# Designing a nanobody against a recombinase family protein

Target, a recombinase family protein (possibly one domain of it): MGDVRVAAIASLTPLEELDNDPFLVDTRSQHEMCARWAADKGYVVTRQLRLYGLRPDHQALWADVEDGEVELFVAPNDRVLARAVASVPRFTEECERRGVRLEIAGLDEPLYSSRTKAGVHRRLSMPTAGYDGS

Starting nanobody, numbered sequentially along the chain: QVQLQESGGGLVEAGGSLRLSCLGSGLADILDSMGWFRQAPGKEREFVASIFLIEGITNYADSVKGRFTISRDNAKNTVYLQMSSLKPEDTAVYYCAGKPDGGGIVWGQGTQVTVSS

Computed backbone of the complex, before any changes:
């Protein structure tokens, strides 16, 4: 079964910006939007990423692409992608160079996420890129 | 319910050092990030420093870069603000803040830092 393997991008939001946009501070809802998009296309989510200013030279992320664990990145919208990566143009160029797809889900933002599940989602997410501070 | 308790404030001479602590209790393990804000008399509350608890990424206001260091001890649900090279303009009430994923900011009650010239 050769289902397309997807990394779902969520962005971390610095504490000083938390009052401005409820969706941008809710990584669970961001990942759920990506998962709904992927399910609608028959794709499988293999990574749930929590990114903040990801540099284009981040080796662990690209190893997942090279290993075939990630064939496509999806972000919920442009605002999340812009926060998740240090430079959208550079990230896009790197995706093109490596032949990995980059998509925007563009679905309606959810009005609410359950607080009961937030802690479990955070612990189960694989924040591959966020560990290096890039 | 998450509760935050600051400690370590006090009076210090200019050029001195002070370490603030913030202990999280309740459901503190659901916090995504913690940090510090400060408010001087007659001014609006301003950001000082923050840290993403799992990822370890730190952010600082320009006015404190190179002088203040935020760090964490997740086993104790505690963050620290090491303040060095203190200036009279650092005088303020310092507030700990925490943010669960998908939730609003939780605030501590504040601790006074006074830097004498």

All structures here are computed, so every effect on binding is a prediction rather than a measurement.

## 1. M34W

Problem: In the binder's CDR1, M34 only grazes target L15. What does M34W do?

Solution: Predicted affinity falls sharply from the starting reference. The model finds no reliable binding pose, perhaps because the bulky indole distorts the base of CDR1.

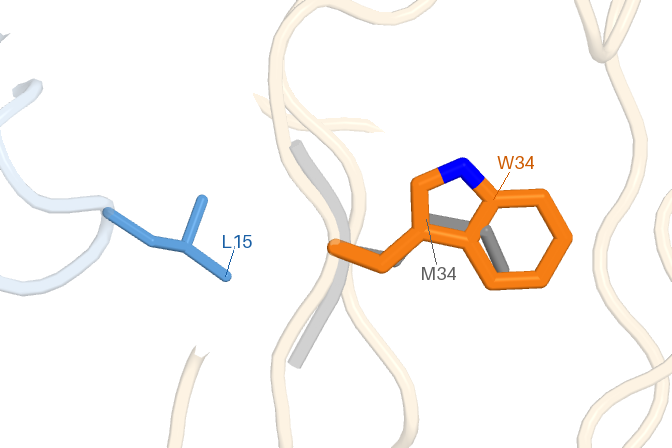
M34W near target L15, with the old side chain gray, the new one orange and target residues blue. Here and below, any dashes link polar atoms that lie close in one sampled model; a bond that most other predictions lack is treated as absent in the text.

## 2. G35A+F52L+D101W

Problem: Binder G35 brushes target L15, F52 rests on target L12, T13, P14 and Y52, and D101 lies against the like-charged target D26. How does G35A+F52L+D101W fare?

Solution: The design is far less likely to bind, by the model, and has no dependable pose. Lost aromatic packing or added bulk could outweigh any relief of charge repulsion, but the three effects cannot be separated.

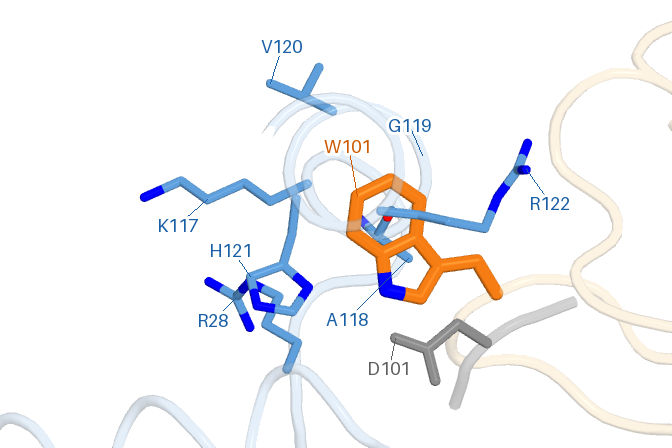
D101W with target R28 and the K117–R122 stretch.

## 3. D32Y+S33T+F52V

Problem: Binder D32 forms a salt bridge with target R50, S33 skims target L15, and F52 covers target L12–P14 and Y52. What follows from D32Y+S33T+F52V?

Solution: Predicted affinity falls steeply, and no convincing complex forms. The design gives up both a charge pair and a broad ring, and either loss could matter.

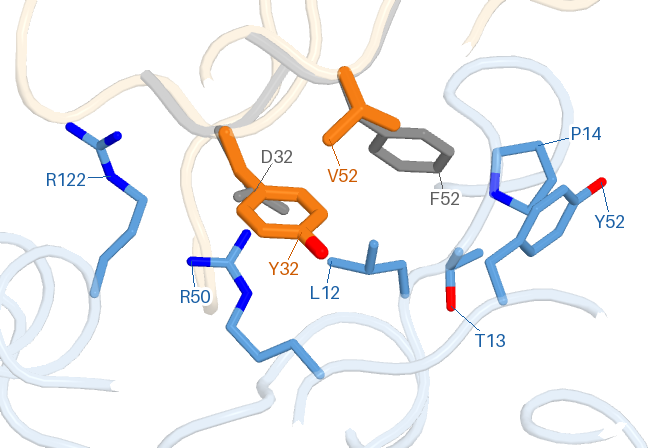
F52V and D32Y with target L12, T13, P14, R50 and Y52.

## 4. D32E

Problem: D32E lengthens the binder acid that pairs with target R50 by one methylene. What is the effect?

Solution: Predicted affinity is essentially unchanged, and the reference stays. The binder shifts, and E32 lies against target L12 without the salt bridge. The new packing may roughly offset the lost charge pair.

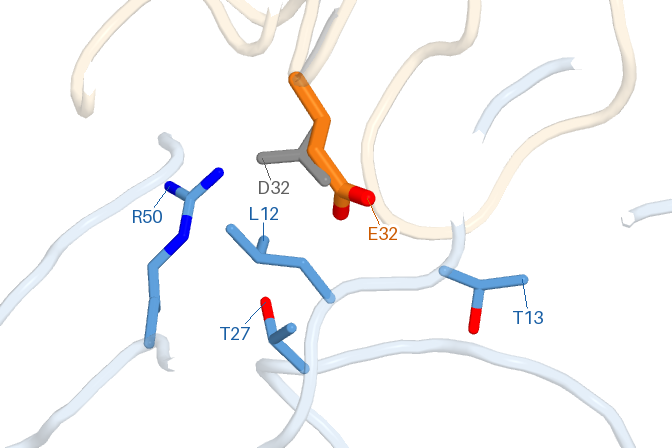
D32E with target L12, T13, T27 and R50.

## 5. G35H

Problem: Binder G35, which has no side chain, lightly touches target L15. What happens with G35H?

Solution: The model rates binding as much less likely and cannot place the nanobody with confidence. Glycine probably leaves a hollow for target L15 that a histidine ring would fill.

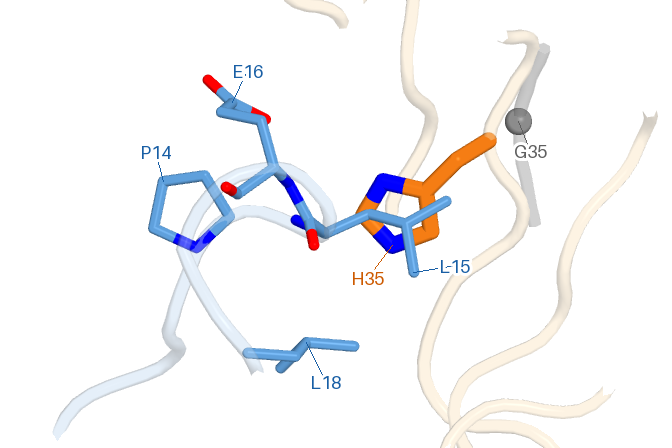
G35H with target P14, L15, E16 and L18.

## 6. D29E+L31Q+G35W

Problem: In CDR1, binder D29 and L31 make no lasting target contact, while G35 borders target L15. How does D29E+L31Q+G35W compare?

Solution: A large fall in predicted affinity follows, with no trustworthy pose. Tryptophan may crowd target L15, as suspected for histidine, though the other substitutions could contribute.

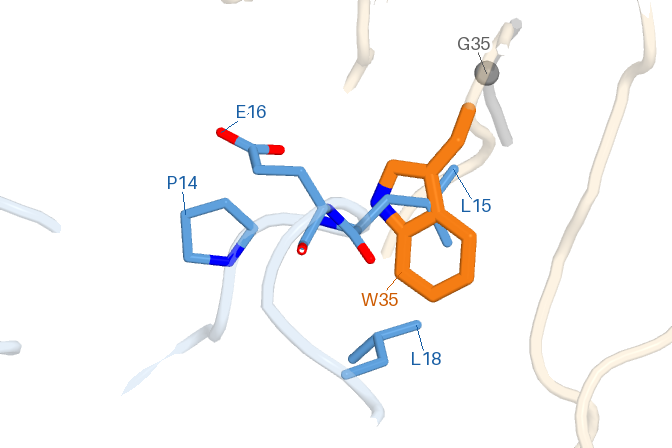
G35W with target P14, L15, E16 and L18.

## 7. S50F+A97L

Problem: Binder S50 in CDR2 sits against target L15, and A97 in CDR3 just reaches it. What does S50F+A97L change?

Solution: This design is much less likely to bind, by the model, and lacks a settled pose. Hydrophobic groups generally suit a leucine partner, but these larger ones may take the space it needs.

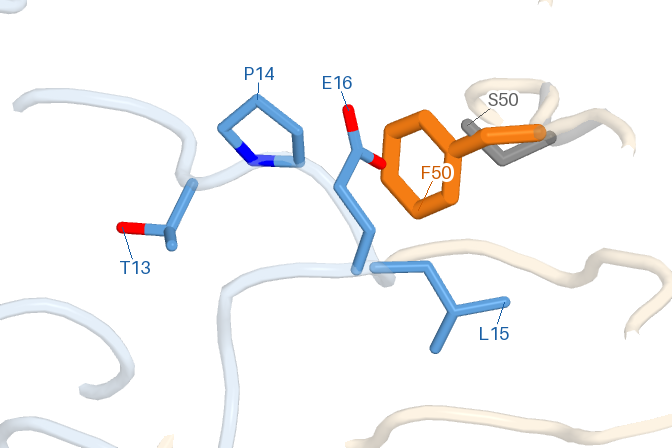
S50F with target T13, P14, L15 and E16.

## 8. F52S

Problem: The ring of binder F52 in CDR2 contacts target L12, T13, P14 and Y52. What is the result of F52S?

Solution: Predicted affinity falls heavily, and the pose becomes uncertain. Aromatic rings pack well against proline and tyrosine, and a small polar serine probably cannot replace that surface.

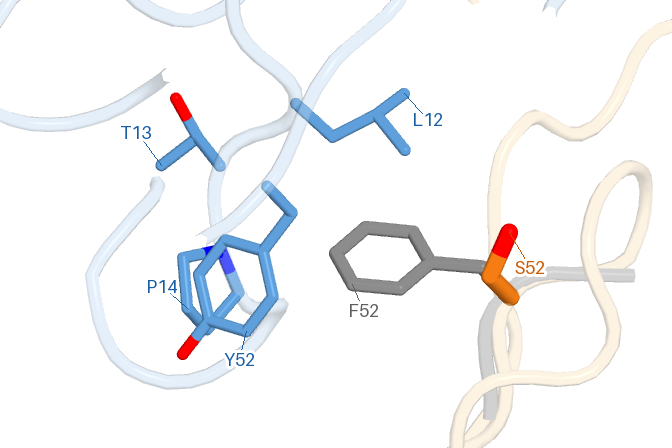
F52S with target L12, T13, P14 and Y52.

## 9. S50R+I57T+K99L

Problem: Binder S50 touches target L15, and I57 touches target Y52. Binder K99 lies on target L18 and hydrogen-bonds to the backbone of target V25. How does S50R+I57T+K99L perform?

Solution: By the model, binding is far less likely, with no credible pose. Arginine may crowd target L15, threonine offers less nonpolar surface, and leucine cannot make lysine's hydrogen bond. Any of these could be responsible.

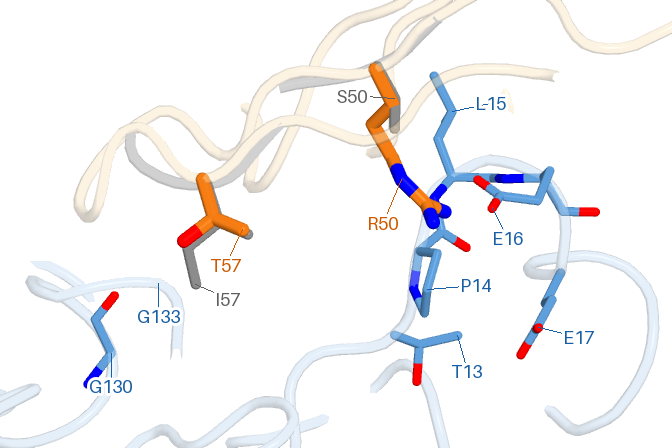
S50R and I57T with target T13–E17, G130 and G133.

## 10. F52L

Problem: F52L, now alone, puts an aliphatic side chain where the binder's ring meets target L12–P14 and Y52. What happens?

Solution: Predicted affinity falls a long way, and no firm pose emerges. Since both leucine and serine fare badly, the site seems to need phenylalanine's size and flat shape as well as its hydrophobicity.

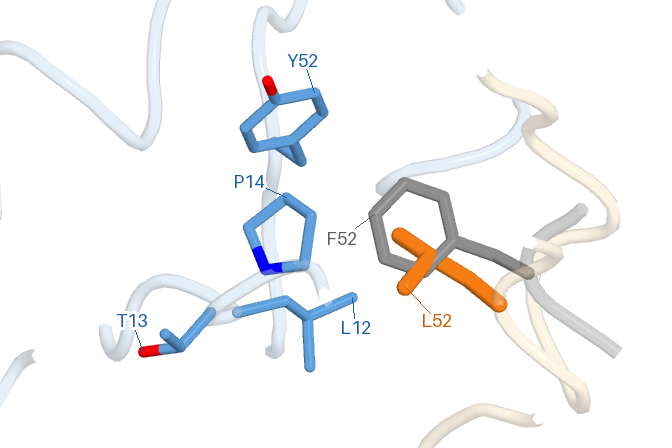
F52L with target L12, T13, P14 and Y52.

## 11. S33D

Problem: Binder S33 makes only glancing contact with target L15. What does S33D do?

Solution: The design is less likely to bind, by the model, and its pose is unresolved. A carboxylate may be costly to bury beside leucine, in a target loop already carrying the acids E16 and E17.

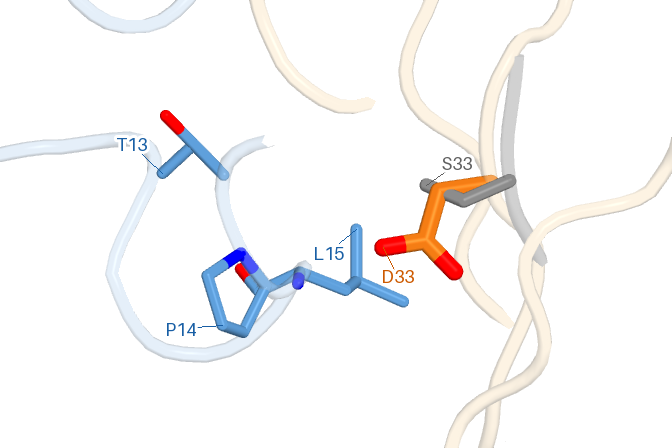
S33D with target T13, P14 and L15.

## 12. D32E+M34G+I105V

Problem: Binder D32 pairs with target R50, M34 grazes target L15, and I105 in CDR3 leans on target L15 and L18. What comes of D32E+M34G+I105V?

Solution: Predicted affinity rises, and this design becomes the reference. In a shifted pose, E32 lies on target L12 and hydrogen-bonds to target T27, with a backbone hydrogen bond to target R50, though it nears the like-charged target D26. G34 still skims target L15, and V105 keeps L15 but loses L18.

D32E alone is neutral, so the gain presumably needs at least one of the smaller residues, which may let the binder settle differently.

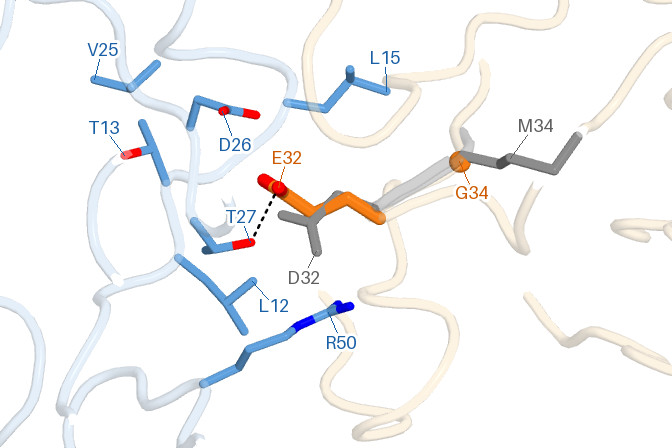
D32E and M34G with target L12, L15, D26, T27 and R50.

## 13. K99R+P100L

Problem: In this reference, binder K99 contacts target L18 and forms a salt bridge with target D26, while P100 has no stable target contact. How does K99R+P100L fare?

Solution: The model finds binding more likely, so both substitutions carry forward. The pose moves, and R99 gives up the salt bridge to pack against target L15 and hydrogen-bond to the backbone of target P14, L15 and E17. Binder F37 and W107 now reach target L18. Binder D101 leaves the repulsive target D26 but loses a hydrogen bond to target T27.

Arginine's guanidinium can bridge several backbone carbonyls, which may explain the gain. L100 makes no steady contact, but replacing proline could help by freeing CDR3.

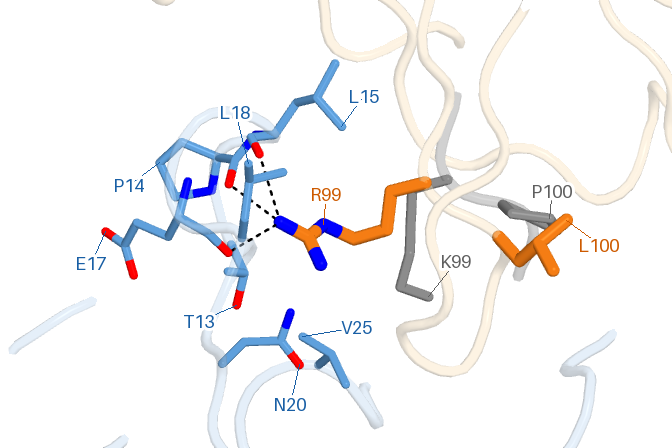
K99R and P100L with target P14, L15, E17, L18 and V25.

## 14. F52H+E55L

Problem: Binder F52 still covers target L12–P14 and Y52. Nearby, binder E55 lies against target L12 and R50, forming a salt bridge with the latter. What does F52H+E55L do?

Solution: Predicted affinity falls markedly, leaving no reliable pose. Histidine is smaller and more polar than phenylalanine, and leucine cannot pair with arginine, so either change may be costly.

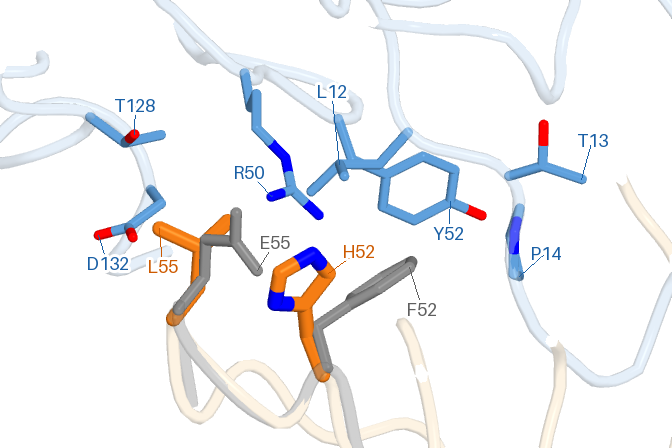
E55L and F52H with target L12, P14, R50 and Y52.

## 15. G35V+E55K+I57Y

Problem: Binder G35 adjoins target L15, E55 pairs with target R50, and I57 now touches target D132. What follows from G35V+E55K+I57Y?

Solution: Binding is far less likely, by the model, and no clear pose is found. Lysine would repel target R50 and valine may crowd target L15, although neither is tested alone.

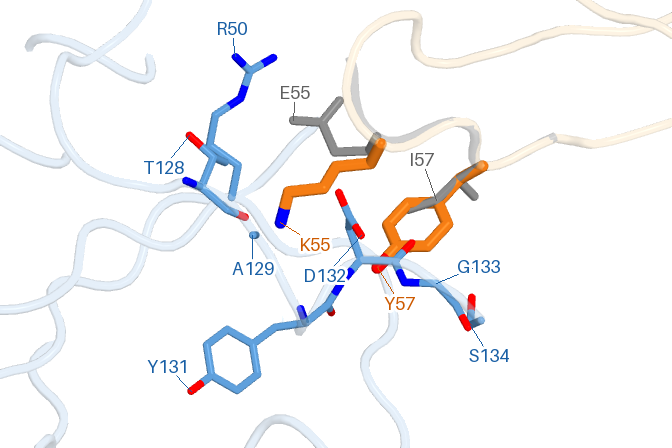
E55K and I57Y with target R50, Y131 and D132.

## 16. G104D

Problem: Binder G104 in CDR3 has no persistent target contact. What is the effect of G104D?

Solution: Predicted affinity rises, making this the new reference. The pose adjusts, and D104 just reaches R115 in a target helix. Charge attraction or a less flexible CDR3 may help, but so faint a contact does not fully explain the gain.

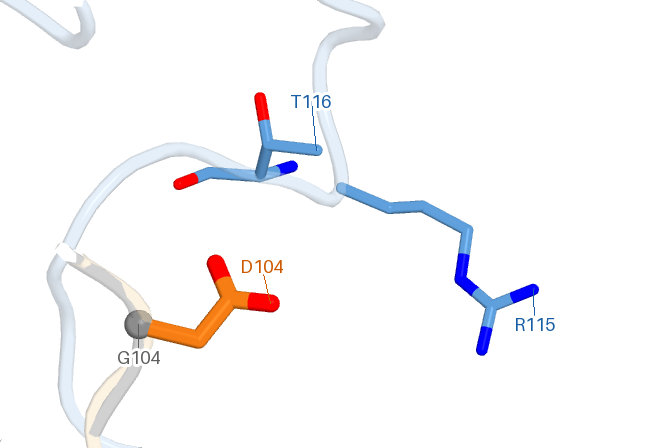
G104D with target R115 and T116.

## 17. G103Y

Problem: The neighboring binder residue, G103, lightly brushes target V25 and D26. How does G103Y compare?

Solution: The design is much less likely to bind, by the model, so the reference stands. Y103 rests against target R115 and T116, but the binder moves and its E55 no longer packs against target R50. The ring may pull the nanobody off a better fit, or CDR3 may need glycine's flexibility here.

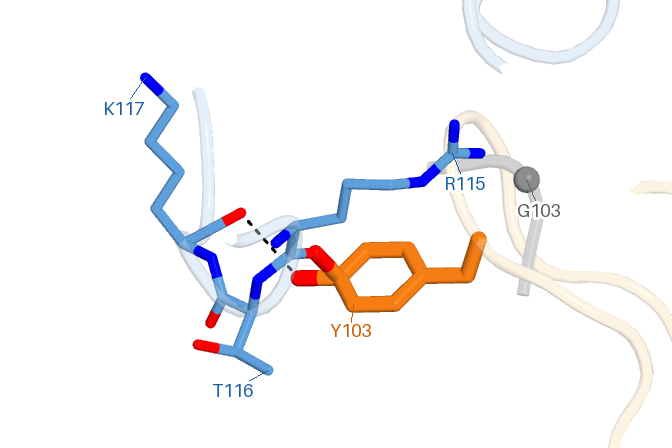
G103Y with target R115, T116 and K117.

## 18. D29S+I54E

Problem: Binder D29 has no lasting target contact, while I54 in CDR2 now lies against target R50. What does D29S+I54E bring?

Solution: Predicted affinity falls, and neither substitution is kept. The pose shifts, S29 stays clear of the target, and E54 only grazes target R50, forming no salt bridge. Isoleucine's packing may be worth more than another acid beside binder E55, though D29S could also contribute.

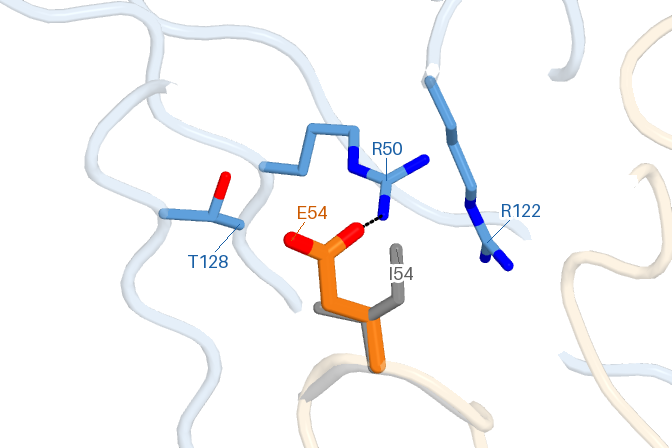
I54E with target R50, R122 and T128.

## The resulting nanobody

Design 16 is the best overall, carrying D32E+M34G+K99R+P100L+G104D+I105V. It has a confidently modeled interface and is far more likely to bind than the start, by the model.

Its sequence: QVQLQESGGGLVEAGGSLRLSCLGSGLADILESGGWFRQAPGKEREFVASIFLIEGITNYADSVKGRFTISRDNAKNTVYLQMSSLKPEDTAVYYCAGRLDGGDVVWGQGTQVTVSS

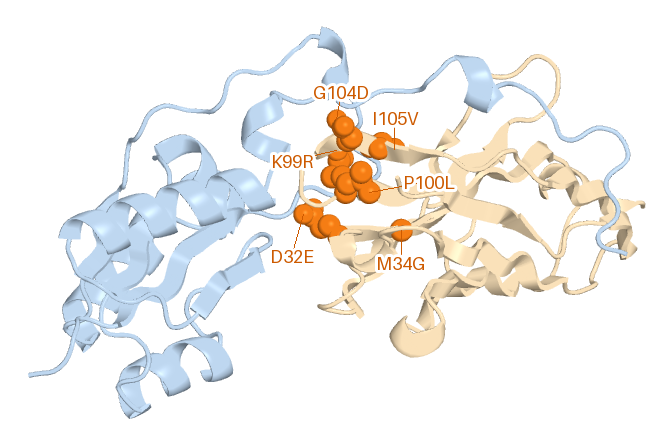
The final complex, with the target pale blue, the binder pale orange and side chains that differ from the start as orange spheres.

## What does this target want from a binder?

The predictions favor a binder that cradles the target's L12–L18 loop. Binder F37, S50 and V105 meet target L15, F37 and W107 meet target L18, and F47 and S50 meet target E16. Position 52 favors phenylalanine, spanning target L12–P14 and Y52, with binder I57 also against that tyrosine.

Around target R50, the predictions favor an acid at binder position 55 and nonpolar packing at 54. Binder E32 links target L12, T27 and R50, though it brings no gain alone.

In CDR3, the favored design uses R99 to hydrogen-bond to the backbone of target P14 and E17. Binder D101 makes backbone hydrogen bonds with target T27 and R28 and a salt bridge with R28. Aspartate is preferred to glycine at 104, despite having no firm contact in the final model.

The predictions argue against bulk at binder positions 34, 35 and 103, an acid at 33, and every tested replacement of F52. Enlarging binder S50 or A97 and removing the charge of E55 also look unfavorable, although that evidence comes only from combined substitutions.